User: The target is a type II toxin-antitoxin system HigB family toxin from Cyanophyceae.

Target sequence: MELIGQYQLRKDAAKYGDTHRTIEAWMRVVEEAEWSNITQVRKTYPSADYVKGRTVFNIKGNSYRLITVIDYSLQIIVYETFLTHAEYDKYQF

Starting nanobody, numbered sequentially: DVQLQASGGGSVQAGGSLRLSCVASQNIDSFLYMGWYRQVPGSQRERVALISRKREYYAGSVEGRFTISRDNAKNSIYLQMNNLKPEDSAVYYCRARKRGSYWGQGTQVTVSS

All structures and binding outcomes here are computed, not measured.

Binder L32, in CDR1, packs against target G53, R54 and V69. Does L32->S bring stronger predicted binding than the starting design, our first reference?

Advisor: No, predicted binding weakens greatly, and no reliable pose emerges. A polar hydroxyl may suit this partly hydrophobic patch poorly.

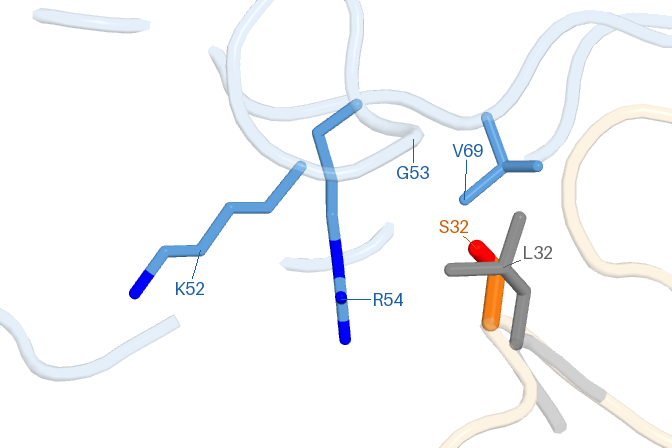
L32->S near target K52, G53, R54 and V69, with the old side chain gray, the new one orange and target residues blue. Only one of the repeated predictions is pictured each time, with dashes for its possible hydrogen bonds; the text goes by what most predictions agree on, which may be fewer bonds.

User: Binder Y33, also in CDR1, rests on target V69 and V78 and hydrogen-bonds to D71. Is the Y33->T variant predicted to bind less well than the reference?

Advisor: Yes, far less well, with no dependable placement. Threonine is probably too short to cover the valines.

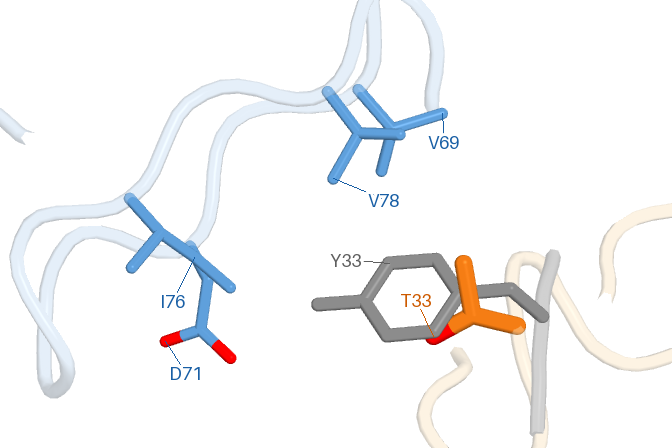
Y33->T laid onto the earlier pose, near target V69, D71, I76 and V78.

User: Binder L50, in CDR2, lies against target I4. Is L50->A worth pursuing for binding?

Advisor: No, it is predicted to bind much worse. Alanine only grazes I4 and the binder shifts: its Y33 moves onto I4, while its L32 loses all three partners. Leucine's bulk seems to help seat the binder.

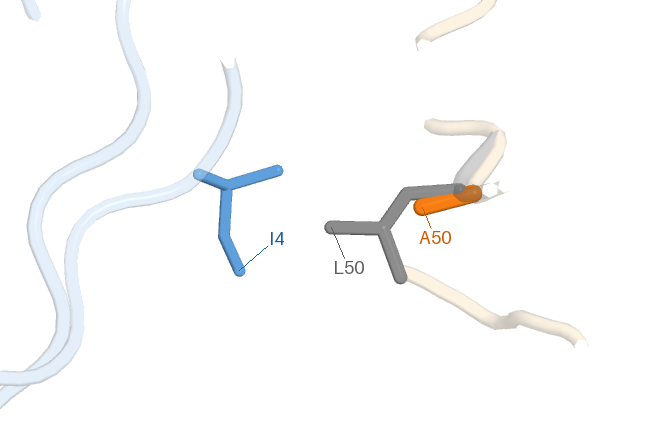
L50->A near target I4, with the old binder laid onto the new pose.

User: Does L32->R, replacing the leucine on target G53, R54 and V69, make the binder stickier in the predictions?

Advisor: No, far less sticky, and its position becomes uncertain. A long cation beside target K52 and R54 probably meets repulsion.

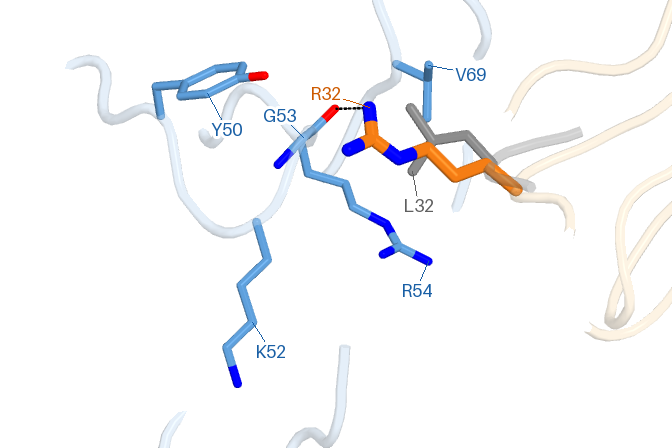
L32->R near target Y50, K52, G53, R54 and V69.

User: Binder R55, in CDR2, forms a salt bridge with target D12 and a hydrogen bond to the E80 backbone. True or false: with R55->N, predicted binding falls below the reference.

Advisor: False; it is predicted to bind better, and becomes the reference. Asparagine gives up the bridge but keeps the backbone bond. Binder R53 gains a salt bridge with target E80 and a hydrogen bond to the Q92 backbone, so the shorter, neutral neighbor may let this very basic loop settle.

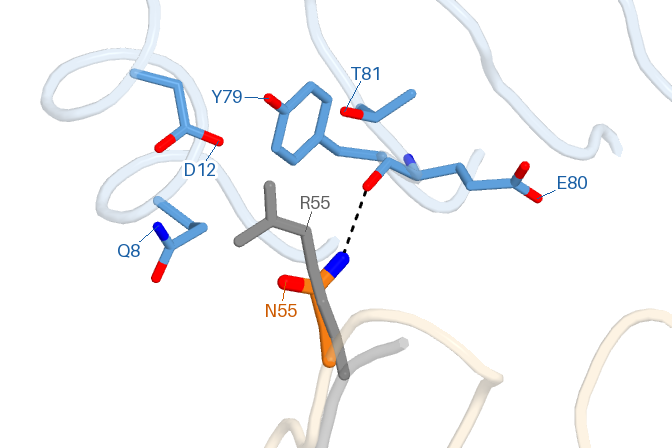
R55->N near target Q8, D12, Y79, E80 and T81.

User: Binder L50 now touches target I4 and V78. Does L50->N strengthen predicted binding?

Advisor: No, it weakens sharply, leaving no trustworthy pose. Asparagine is close to leucine in size, but burying its amide against hydrocarbon is probably costly.

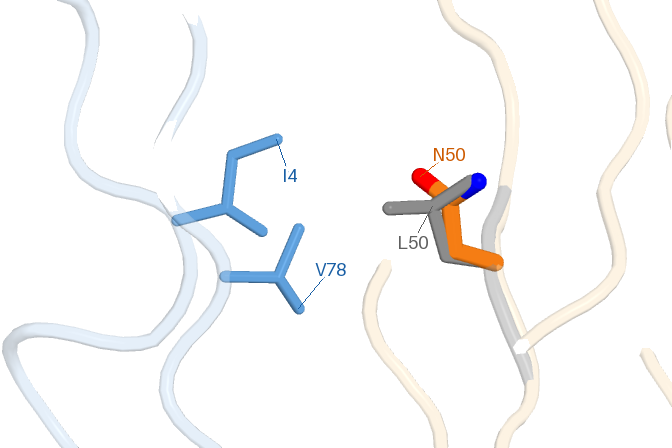
L50->N laid onto the earlier pose, near target I4 and V78.

User: Besides that leucine, take binder Y57 in CDR2, which covers target I4, G5 and V78 and hydrogen-bonds to the Y79 backbone. In CDR3, binder R97 bonds to the target's I70 backbone and pairs with D71. Is L50->P/Y57->I/R97->P expected to bind less well than the reference?

Advisor: Yes, far less well, with no credible pose. Prolines may distort the backbone, and isoleucine lacks a ring, but the blame cannot be divided.

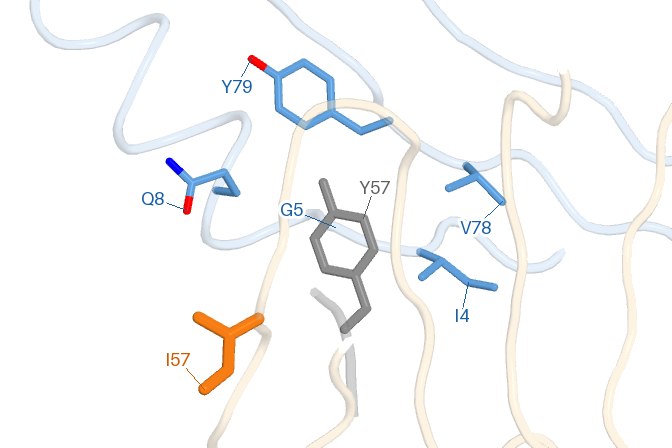
Y57->I laid onto the earlier pose, near target I4, G5, Q8, V78 and Y79.

User: Is Y57->S worth pursuing, replacing that ring over target I4, G5 and V78?

Advisor: No, predicted binding is much worse. Serine hardly reaches I4, and binder Y37 loses target L74. Glycine has no side chain, so G5 probably leaves a surface that takes a broad residue to cover.

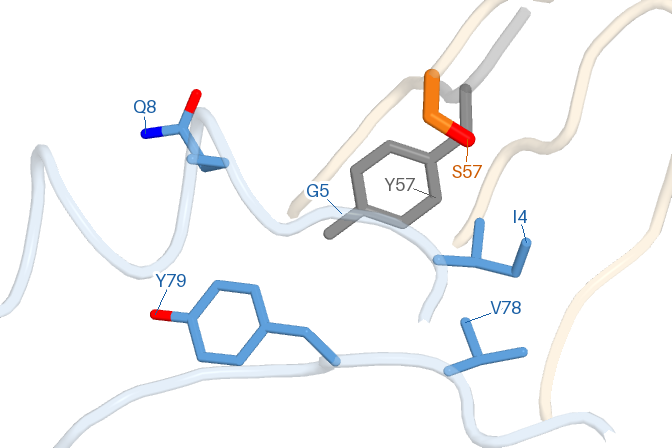
Y57->S near target I4, G5, Q8, V78 and Y79.

User: Binder R99, in CDR3, has no lasting target contact. Does R99->D make the modelled binder stickier?

Advisor: Yes, stickier in the model, so the reference now carries R55->N/R99->D. Aspartate makes no steady contact either, and binder L50 loses target I4. The contacts do not explain the gain; reduced positive charge is one possibility.

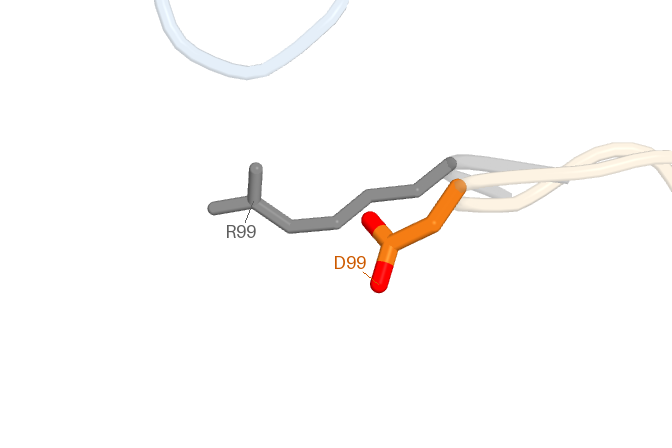
R99->D, with no target residue close enough to draw.

User: Binder Y33 and R97 both bond to target D71, and binder Y57 to the Y79 backbone. True or false: Y33->F/Y57->F/R97->S lowers predicted binding.

Advisor: True, and by a lot. The rings still pack, F33 on target V69, I76 and V78, and F57 on I4, G5, Q8 and V78, but S97 only brushes D71. All three residues lose their polar bonds, which may matter, though no single mutation is isolated.

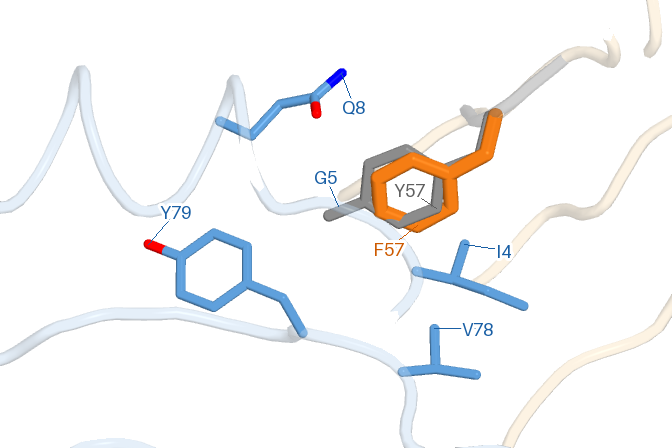
Y57->F near target I4, G5, Q8, V78 and Y79.

User: Binder L50 currently rests on target V78. Does L50->I bring stronger predicted binding?

Advisor: No; it roughly matches the reference, which stays. Isoleucine keeps the V78 contact. Given the alanine and asparagine results, the position seems to need hydrophobic bulk, with either shape acceptable.

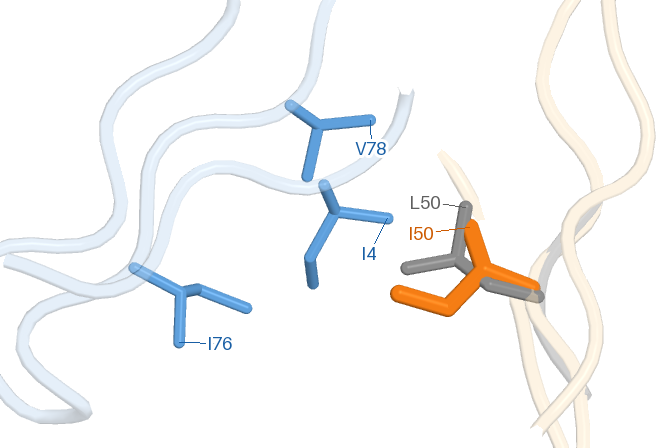
L50->I near target I4, I76 and V78.

User: Is Y33->A, removing the ring that meets target V69, V78 and D71, predicted to bind less well?

Advisor: Yes, far less well, and no firm pose is found. Like threonine, alanine probably leaves a gap over the valines.

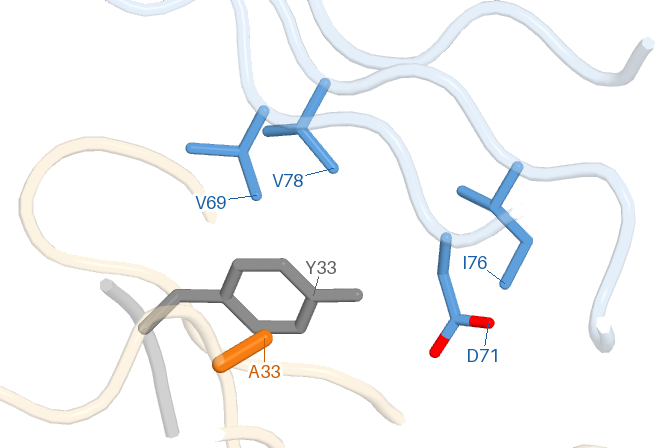
Y33->A near target V69, D71, I76 and V78.

User: Is Y57->V worth pursuing, in place of the tyrosine on target I4, G5, V78 and Y79?

Advisor: No, it is expected to bind much worse. Valine holds only I4, suggesting that hydrophobicity without reach is insufficient.

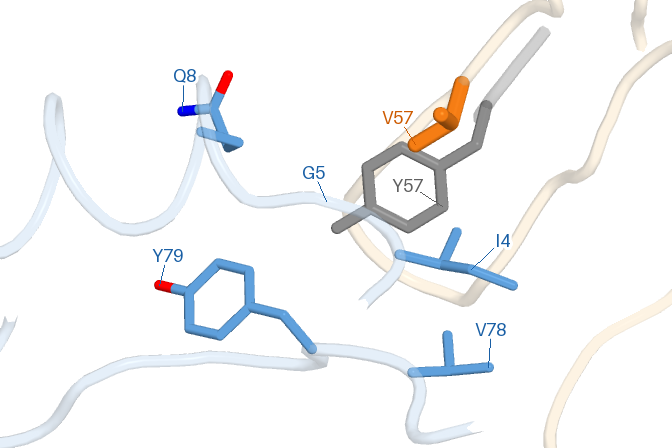
Y57->V near target I4, G5, Q8, V78 and Y79.

User: Does Y57->N, at the same four target contacts, make the binder stickier?

Advisor: No, it is predicted to be less sticky, though the drop is smaller than with valine or serine. Asparagine also holds only I4. However, binder N55 picks up the target's Y79 backbone and binder K54 meets T81, perhaps compensating in part.

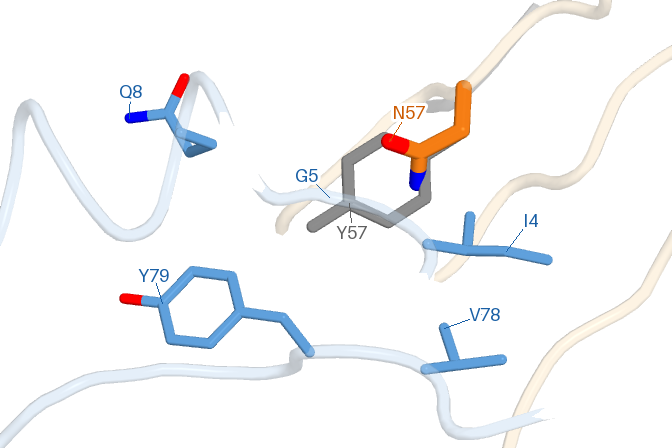
Y57->N near target I4, G5, Q8, V78 and Y79.

User: True or false: Y57->F alone, removing the hydroxyl from the residue bonded to target Y79, lowers predicted binding.

Advisor: False; it is predicted to bind about as well, and the reference keeps tyrosine. Phenylalanine loses the hydrogen bond but still covers target I4, G5 and V78, so the ring appears to be what counts. The loss with Y33->F/Y57->F/R97->S therefore probably involves the other two mutations.

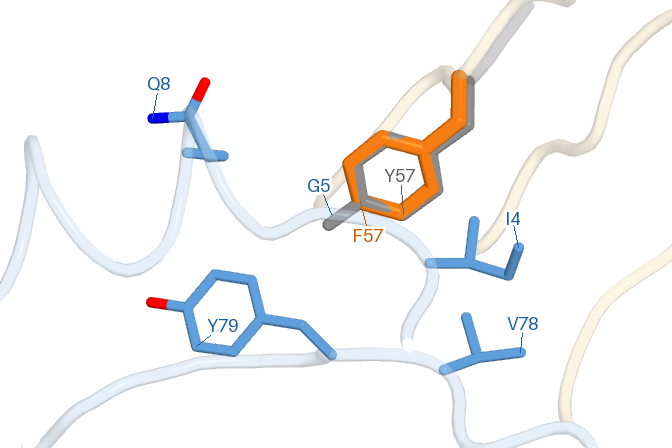
Y57->F near target I4, G5, Q8, V78 and Y79.

User: Binder Y33 meets target V69, V78 and D71, binder R97 bonds to I70 and D71, and binder S52 in CDR2 has no stable contact. Does Y33->L/S52->I/R97->L strengthen predicted binding?

Advisor: Yes, stronger binding is predicted, and all three join the reference. L33 packs on target V78, I52 on V69, V78 and E80, and L97 on D71. Binder R95 keeps its D71 salt bridge and adds a hydrogen bond to target S73. Broader hydrophobic packing plausibly outweighs the lost polar bonds, but no mutation can be credited alone.

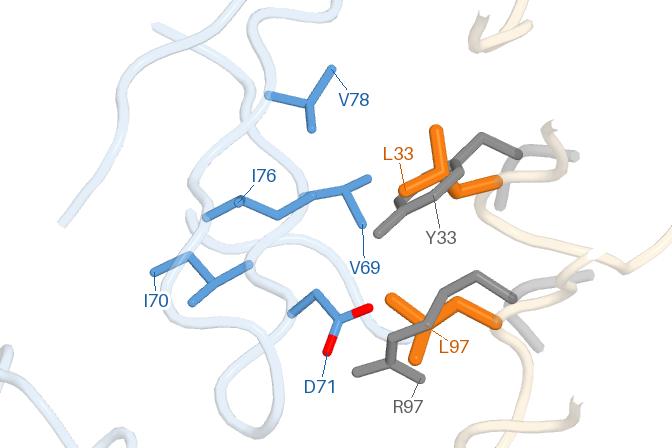
Y33->L and R97->L near target V69, I70, D71, I76 and V78.

User: Binder S101, in CDR3, just skims target D71 and S73. Is S101->D predicted to bind less well?

Advisor: No, about as well, and the reference stands. Aspartate only skims S73, probably too peripheral for its charge to matter.

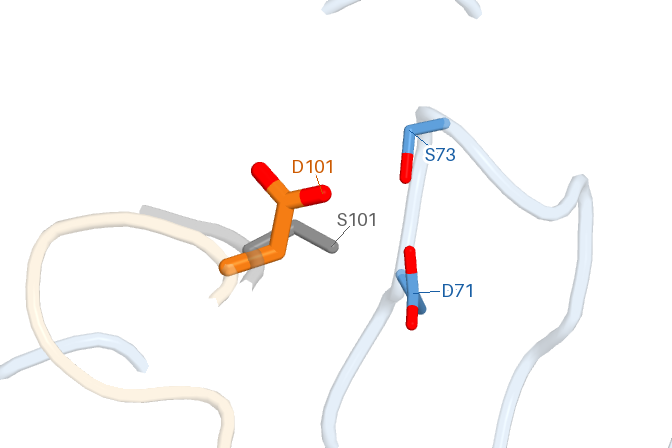
S101->D near target D71 and S73.

User: Binder L32 still sits on target G53, R54 and V69. Is L32->A worth pursuing?

Advisor: Not for binding; the prediction is about unchanged, so leucine stays. Alanine keeps all three contacts, while binder L33 gains target V69 and binder L50 gains V78. Nonpolar character may matter more than size here, although serine and arginine were tried in the starting design, with different neighbors.

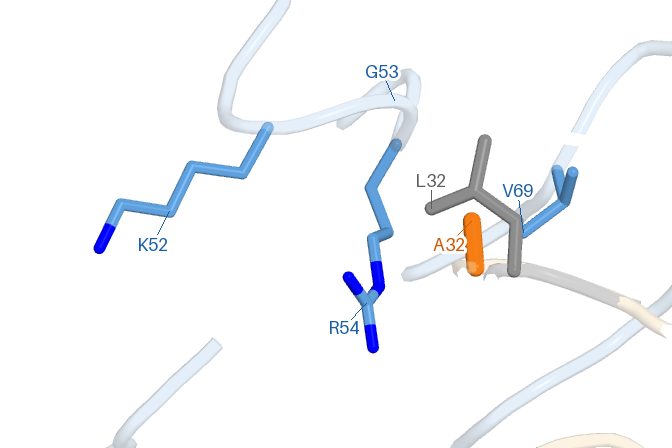
L32->A near target K52, G53, R54 and V69.

User: Which design is best overall, and what does this target want?

Advisor: The best carries Y33->L/S52->I/R55->N/R97->L/R99->D. Its interface is modelled with confidence, and its predicted binding is far better than at the start.

Final sequence: DVQLQASGGGSVQAGGSLRLSCVASQNIDSFLLMGWYRQVPGSQRERVALIIRKNEYYAGSVEGRFTISRDNAKNSIYLQMNNLKPEDSAVYYCRALKDGSYWGQGTQVTVSS

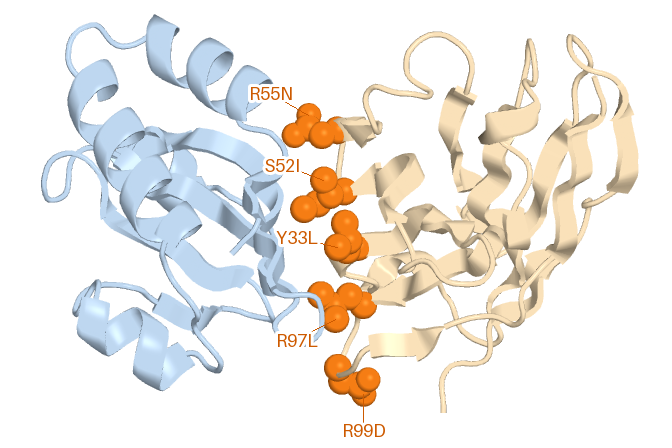
The whole final complex, target pale blue and binder pale orange, with side chains that differ from the start as orange spheres.

The predictions favor hydrophobic cover over the target's strand residues I4, V69 and V78. That means an aromatic ring at binder position 57, leucine or isoleucine at 50, and a nonpolar residue at 32. Leucine at 33, isoleucine at 52 and leucine at 97 are favored as a set.

Around this core, the predictions favor asparagine at binder position 55, bonded to the target's E80 backbone, and aspartate at 99, for unclear reasons. The best model also pairs binder R47, R53 and R95 with target E2, E80 and D71, and rests binder Y37 and W103 on target L74, though these binder positions go untested.

The mutations to avoid, by these predictions, are serine or arginine at 32, very short side chains at 33, small or polar ones at 50, and loss of the ring at 57.